The target is an RrF2 family transcriptional regulator from Bacillota.

Target sequence: MNKSTDYAIRILLYLGTKEGVWNTGDISKAMKIPEREASSLLKELTSVEVLKSTRGKHGGYTLSRNLENISMYDVISWTTKDTQIHACLKHPDECSRNYTESCKVRKCFRDLQVLVENKLQSITLDEFI

Starting nanobody, numbered sequentially rather than by an antibody scheme: QVQLQESGGGLVQAGGSLRLSCAVSGSSFSSLIMDWYRQAPGKQRELVASLDTEGDAYYADSVKGRFTITRDNAKNTVYLQMNSLKPEDTAVYYCHARPPLGYKLPGHYRYWGQGTQVTVSS

Predicted complex (target, then binder):
């Protein structure tokens, strides 16, 4: 799990267990996340609409949905670009029909990818509070 | 924003066939991975089939060679063709939609349908 995923989980659990609207500085201090990293993640999480931002002197961030409706699948998707287990899943044309053993290997990793994805979907953030 | 509606369930004799449909309302259907799950009485829900955005399909071992998942992007519909049905295929079948892992879409696009009953009599 990369640092962005870990920090995003901290942000989401904090906002999901605290009442009110919390600014970047509050979240950074409470969850021990560098303020630059917290600011970047809060913008990203707002752009995917899991957070709502409020402007003004008392502005900040709140969750747009309950923790039970946020899965590890979601958090990884928001914080990680490269999620394929094997390179041939990124480049399907590398699995030529002329190379039957290569197609079997690709199929094995495809099946594994689906199983991992299914498991990640079953893990929700309310399980960590 | 996304709603899923399954249809095509019913009662069928062992060895028979059914085709389930799942109509997906909302935008971005062609960008979604479509899954079929099933849940028999007293059992946990299990993944039956998955069709990604590139047309690659996954099937659980229990249904390989008998079930086929397809999609029609023009109709925003995914199908599950179920052939050579067995009594153990009896379950409520659920349609599920999700963006690919690592895909950043605004809003919440992981959705479940309401389910459709499939009953296979011996």
């Amino acid at each position: 799990m990369n640092k962005s995923t870990d920090y995003a989980i901290r942000i989401l659990l904090y906002l999901g267990t605290k009442e009110g609207v919390w600014n970047t500085g509050d979240i950074s201090k409470a969850m021990k996340i560098p303020e630059r990293e917290a600011s970047s993640l809060l913008k990203e999480l707002t752009s995917v609409e899991v957070l709502k931002s409020t402007r003004g002197k008392h502005g900040g961030y709140t969750l747009s949905r309950n923790l039970e409706n946020i899965s590890m699948y979601d958090v990884i998707s928001w914080t990680t670009k490269d999620t394929q287990i094997h390179a041939c899943l990124k480049h399907p044309d590398e699995c030529s029909r002329n190379y039957t053993e290569s197609c079997k290997v690709r199929k094995c990793f495809r099946d594994l990818q689906v199983l991992v994805e299914n498991k990640l979907q079953s893990i929700t953030l309310d399980e960590f509070i | 924003q996304v709603q899923l509606q399954e249809s095509g369930g019913g009662l069928v004799q062992a060895g028979g066939s059914l085709r389930l449909s799942c109509a997906v309302s909302g935008s971005s259907f062609s960008s979604l991975i479509m899954d079929w799950y099933r849940q028999a009485p007293g059992k946990q829900r299990e993944l039956v089939a998955s069709l990604d955005t590139e047309g690659d399909a996954y099937y659980a071992d229990s249904v390989k060679g008998r079930f086929t998942i397809t999609r029609d992007n023009a109709k925003n519909t995914v199908y599950l063709q179920m052939n050579s049905l067995k009594p153990e295929d009896t379950a409520v079948y659920y349609c599920h939609a999700r963006p690919p892992l690592g895909y950043k879409l605004p809003g919440h696009y992981r959705y479940w349908g309401q389910g459709t009953q499939v009953t296979v009599s011996s």

Nothing was measured at the bench; all structures and effects on binding are a model's predictions.

The first design, I33F/L101N/R110P, was predicted to bind much more weakly than the starting nanobody, which remained the baseline. No reliable complex emerged. In CDR3, L101 had packed against target Y73, T83, E117 and L120, while binder R110 had formed a salt bridge with target D74. I33 in CDR1 had only grazed the surface. Losing the CDR3 side chains seems the likelier cause, though the mutations were not separated.

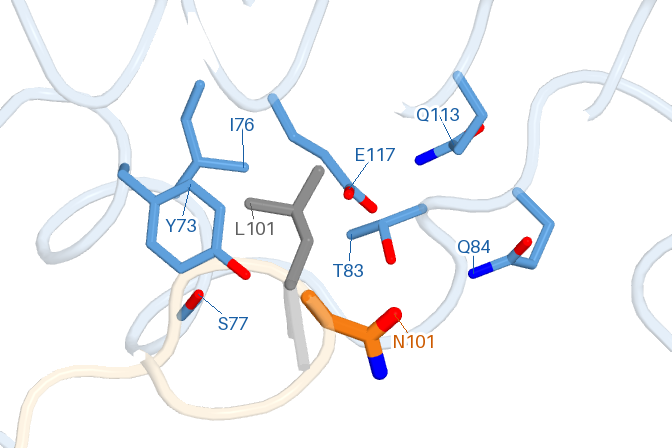
L101N laid onto the earlier pose near target Y73, T83 and E117, with the old side chain gray, the new one orange and target residues blue. Throughout, dashed lines are the polar contacts of just the one model drawn; the discussion ignores those that don't recur across predictions.

D56N, in CDR2, outperformed the baseline in silico and was kept. The aspartate had formed a salt bridge with target R106, whereas the similarly sized but neutral asparagine rested against target R110. Despite the nearby arginines, this position apparently did not need a negative charge.

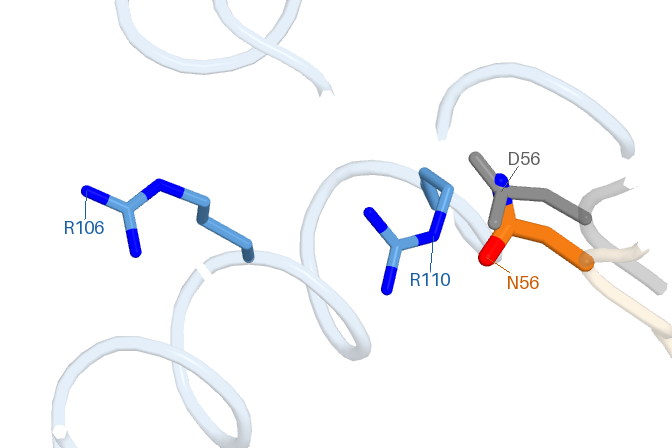
D56N beside target R106 and R110.

N56W/A57H/K104R/H108Q was predicted to bind worse. Binder W56 lay against target R106 and R110, H57 kept a backbone hydrogen bond to target K107, and Q108 made little contact. In CDR3, R104 preserved the salt bridge to target E44 but lost lysine's packing on target V48. With other contacts gained, the interface offered no clear explanation for the drop.

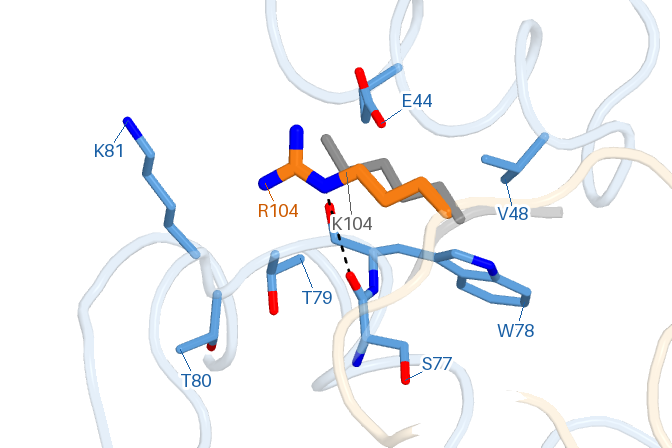
K104R among target E44, V48 and W78.

A57T/L105F/P106A/G107M was expected to enhance affinity and became the baseline. Binder G107 had hydrogen-bonded to target V48 and E49 through its backbone. Methionine instead laid a flexible, nonpolar side chain against target V50, R65, D74 and W78. Binder A106 met target Y73 where proline had met E49, F105 settled against target V48, and T57 kept the existing backbone bond. Filling the surface around M107 plausibly helped, but the gain belonged to the whole set.

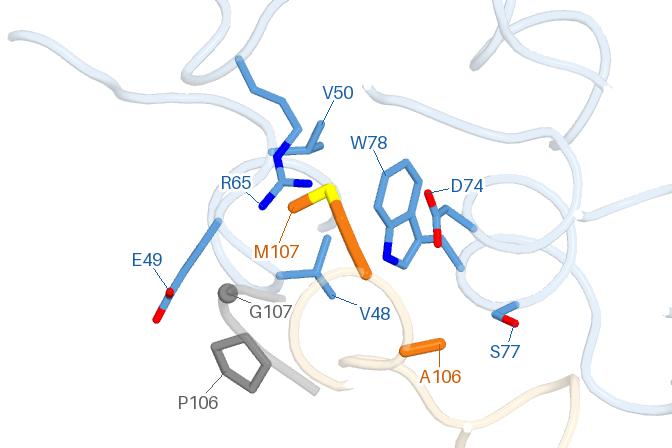
G107M and P106A near target V50, R65, D74 and W78, with the old binder laid onto the new pose.

With T57E/L101N/K104Q/M107E, the nanobody was predicted to bind far worse, and it could not be placed with confidence. The mutations removed the charge that paired binder K104 with target E44 and put polar groups where binder L101 and M107 had packed. A glutamate at 107 might also have been repelled by target D74.

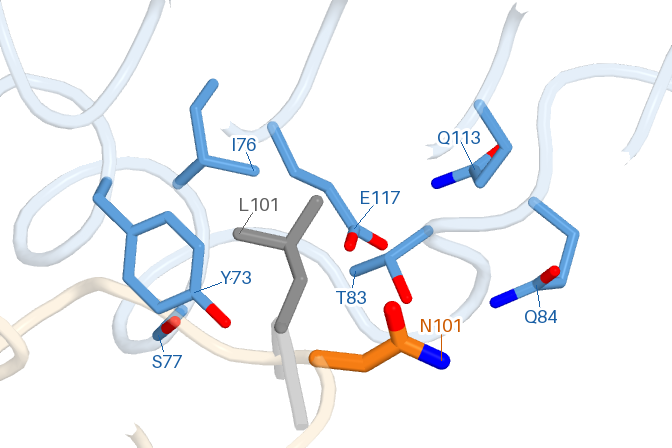
L101N overlaid on the earlier pose, near target Y73, I76 and T83.

N56D/Y103N/K104M/H108V underperformed by a wide margin in silico. Binder D56 formed salt bridges with target R106 and R110, and N103 and M104 made backbone bonds to target S77. However, the uncharged M104 lost the salt bridge to target E44, V108 lost histidine's bond to the target V48 backbone, and binder L101 pulled away from target E117 and L120. The disturbance in CDR3 seemingly outweighed the new bonds.

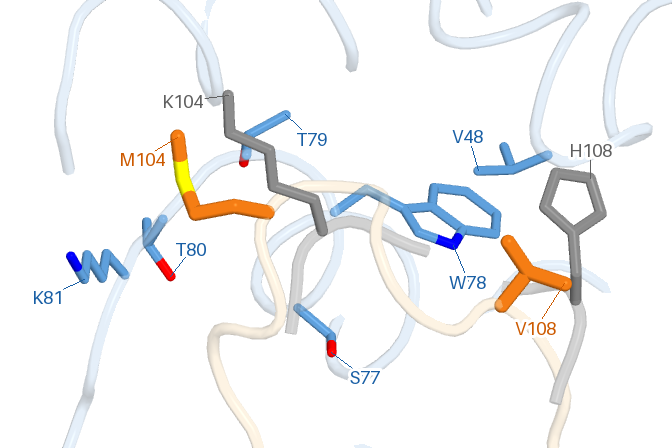
K104M and H108V near target S77, W78, T80 and K81, with the old binder overlaid on the new pose.

S50T/L101F/G102A/A106S was expected to reduce affinity sharply. It gave no trustworthy binding mode, leaving only the old contacts as clues. Binder L101 had nestled among target Y73, I76 and L120, G102 had made a backbone bond to target S77, and A106 had leaned on target Y73; S50 was peripheral. Added bulk at 101 and 102 may have kept the loop from seating.

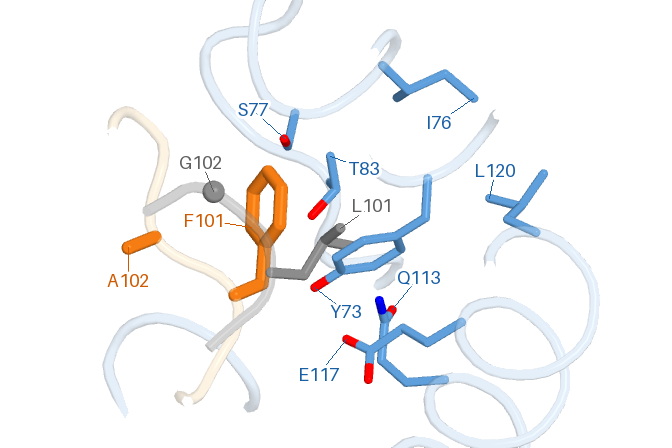
L101F and G102A beside target Y73, I76, S77 and L120.

The design carrying N56Q/Y58F/P99W/M107Y was predicted to bind more weakly. Binder positions 56, 58 and 99 kept their partners. Y107, though, packed only against target E49, giving up methionine's contacts with target V50, R65, D74 and W78. A rigid ring may fit that patch less well than a flexible chain, although the other mutations could have contributed.

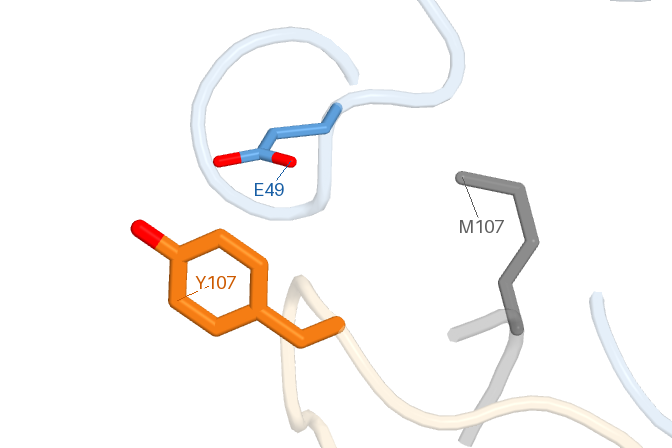
M107Y beside target E49, with the old binder overlaid on the new pose.

Y58F/P99Q/P100N/Y103W was predicted to bind much worse, and its placement was uncertain. Binder Y58 had packed against target D111, V114 and L115, contacts that phenylalanine preserved in the previous design. Binder P99 had made a backbone bond to target Y73, while P100 and Y103 only brushed the target. Replacing both prolines may have loosened the loop just ahead of L101.

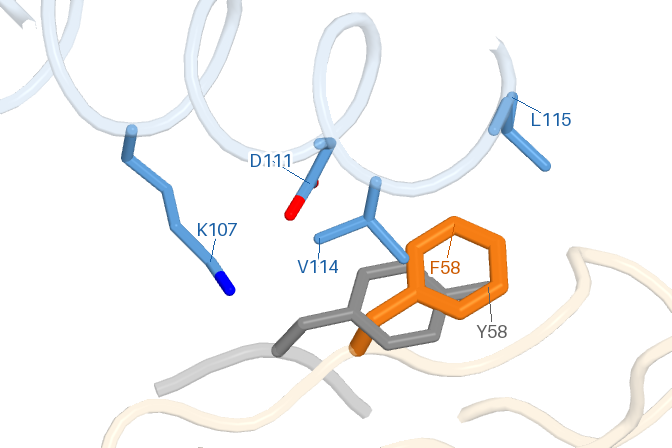
Y58F against target D111, V114 and L115.

N56L/R98N/L101A also underperformed heavily in silico, yielding no dependable complex. In CDR3, R98 had hydrogen-bonded to target Y73 and formed a salt bridge with target E117, and L101 had packed against the same pair. Asparagine lacks arginine's reach and charge, and alanine fills little of leucine's space, so these changes probably mattered more than the one in CDR2.

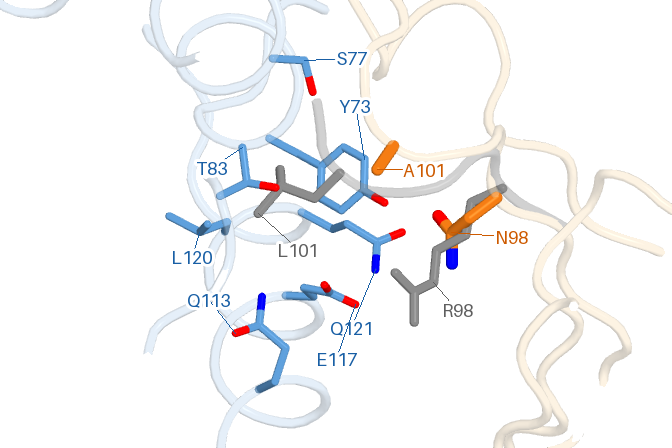
L101A and R98N overlaid on the earlier pose, near target Y73, E117 and L120.

For H96S/L101F/Y103K/F105W, the prediction was much weaker binding. Yet binder F101 kept all of leucine's partners, and positions 96 and 103 had little contact before or after. Binder W105 traded packing on target V48 for a backbone bond to target W78, while A106 and M107 lost their packing on target Y73 and D74, respectively. These modest shifts did not readily explain so large a drop.

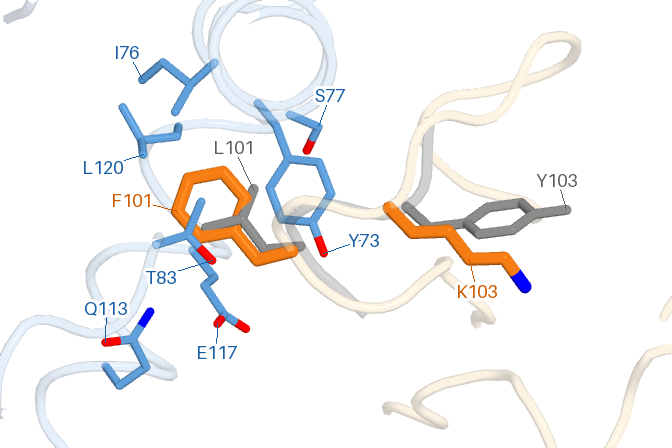
L101F and Y103K near target Y73, S77, T83 and L120.

P99L/Y103D/K104R was predicted to bind more tightly and was carried forward. Binder R104 retained lysine's contacts with target E44, V48 and W78 and added a hydrogen bond to target S47, as suits arginine's broad, donor-rich tip. Binder L99 kept the backbone bond to target Y73, and D103 stayed marginal. The new bond is a tempting explanation, but K104R was never tried alone and had also appeared in a design that underperformed.

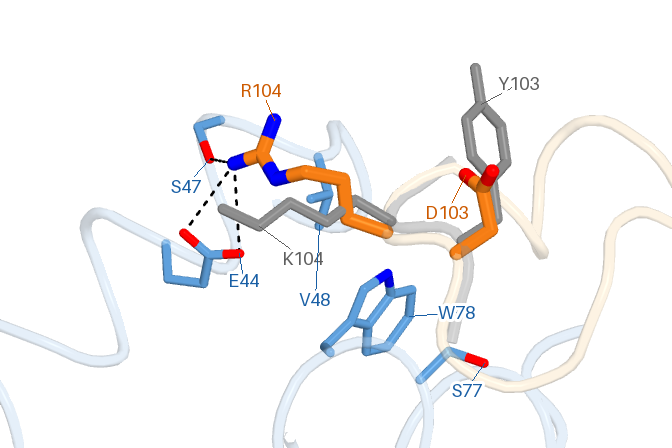
K104R and Y103D near target E44, S47, V48 and S77.

On its own, L101Y was expected to reduce affinity greatly. The tyrosine still met target Y73 and E117 and hydrogen-bonded to target Q121, but it lost leucine's packing on target I76, T83 and L120, along with the backbone bonds to Y73 and T83. Neighbouring G102 also lost its bond to target S77. The larger, hydroxyl-bearing ring apparently could not sit where leucine had.

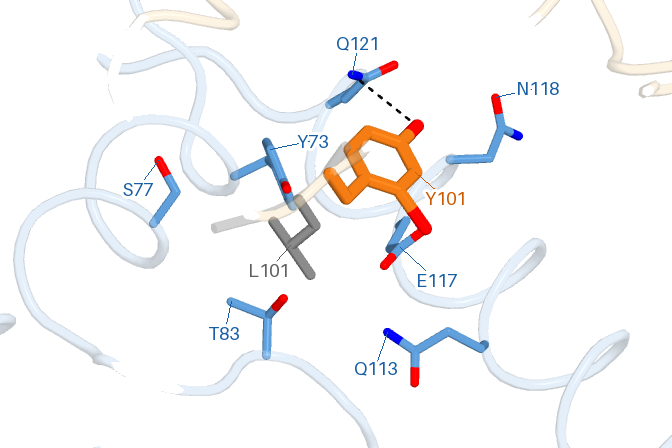
L101Y among target Y73, T83, E117 and Q121.

N56R was predicted to bind about as well as the baseline, so asparagine stayed. The arginine still packed against target R110 and reached the backbone of target L89 with a hydrogen bond. Repulsion from the positively charged target R110 may have cancelled any benefit.

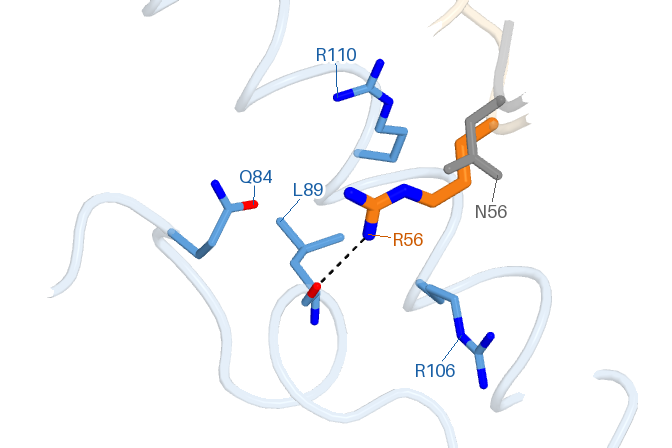
N56R near target L89, R106 and R110.

The single mutation R104Y underperformed severely in silico, with no convincing docked arrangement. Tyrosine could not reproduce arginine's salt bridge to target E44, and its ring may also have upset the contacts with target S47, V48 and W78. Together with the designs carrying glutamine or methionine here, this suggested a need for a long, positive side chain.

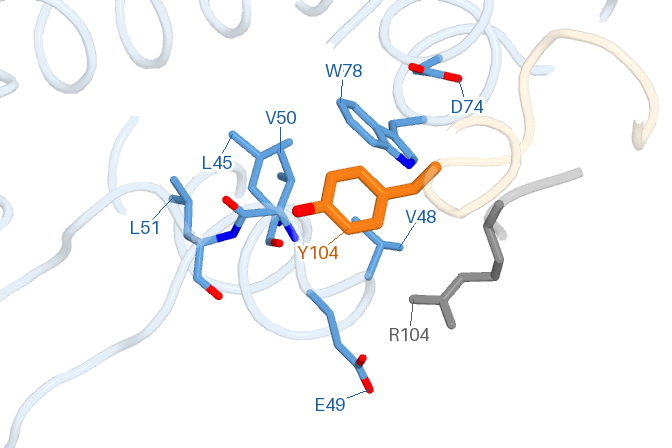
R104Y overlaid on the earlier pose, near target V48, E49 and W78.

L99V/G102K/M107G was predicted to bind far more weakly, and the model could not settle on a complex. Glycine removed the binder side chain that had covered target V50, R65, D74 and W78. Binder positions 99 and 102 had bonded to target Y73 and S77 through their backbones, whose geometry a branched valine or a bulky lysine could have strained.

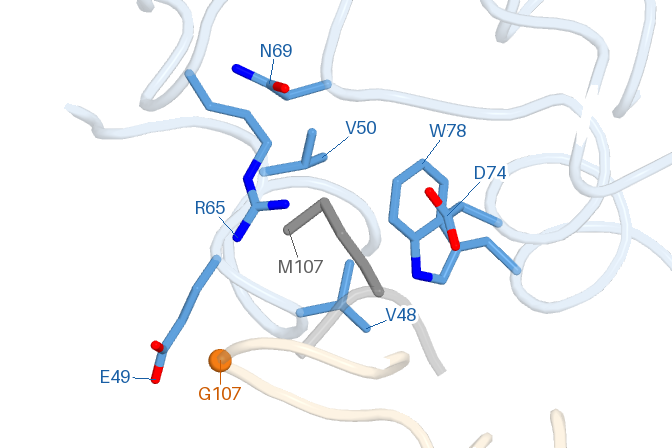
M107G overlaid on the earlier pose, near target V50, R65, D74 and W78.

T57E/R98S/L99I was expected to reduce affinity substantially, and its position on the target was unresolved. Binder T57 and L99 had contributed backbone bonds, which other residues can in principle supply. Serine at 98, however, could not replace the salt bridge to target E117, making it the likeliest cause, though not an isolated one.

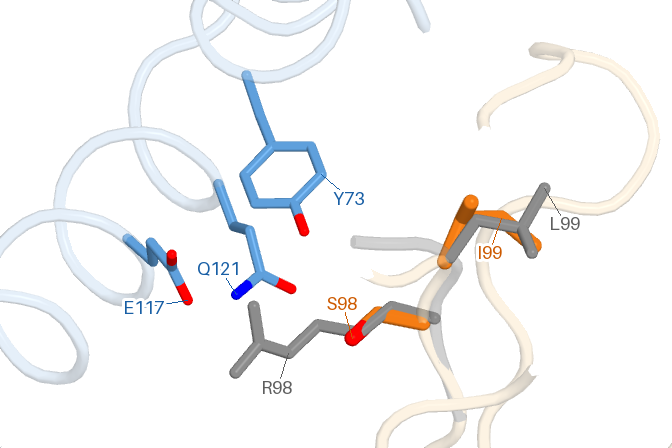
R98S and L99I overlaid on the earlier pose, near target Y73, E117 and Q121.

The best design overall carried D56N/A57T/P99L/Y103D/K104R/L105F/P106A/G107M. It was predicted to bind far better than the starting nanobody, with a confidently modelled interface.

Its sequence: QVQLQESGGGLVQAGGSLRLSCAVSGSSFSSLIMDWYRQAPGKQRELVASLDTEGNTYYADSVKGRFTITRDNAKNTVYLQMNSLKPEDTAVYYCHARLPLGDRFAMHYRYWGQGTQVTVSS

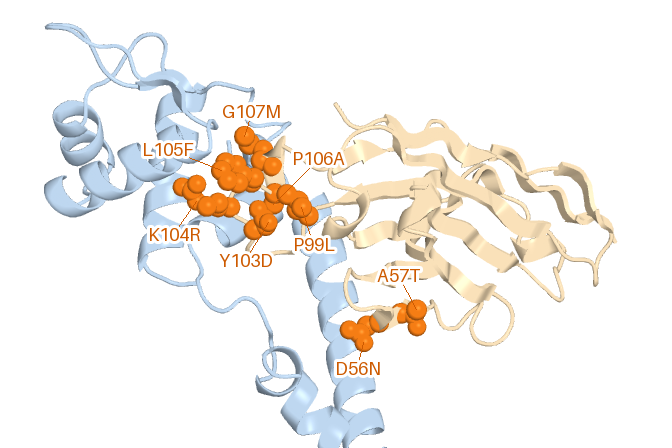
The whole final complex, with the target pale blue, the binder pale orange and the side chains that differ from the start as orange spheres.

For this target, the predictions favored an interface carried mainly by CDR3. The clearest preferences were leucine at binder position 101, seated among target Y73, I76, T83 and L120, and a long, positive residue at 104 facing target E44. Evidence from combined mutations also supported methionine at 107 against target V50 and W78, arginines at 98 and 110 paired with target E117 and D74, and glycine at 102. Outside that loop, binder Y58 covered target V114 and L115, and framework Y37 and L47 met target N118. At binder position 56, asparagine was favored over aspartate, and arginine did about as well as asparagine.

The predictions argued most directly against tyrosine at 101 or 104. Designs that otherwise replaced binder L101 or M107, or removed the positive charges at 98, 104 or 110, also underperformed, though always with other mutations present.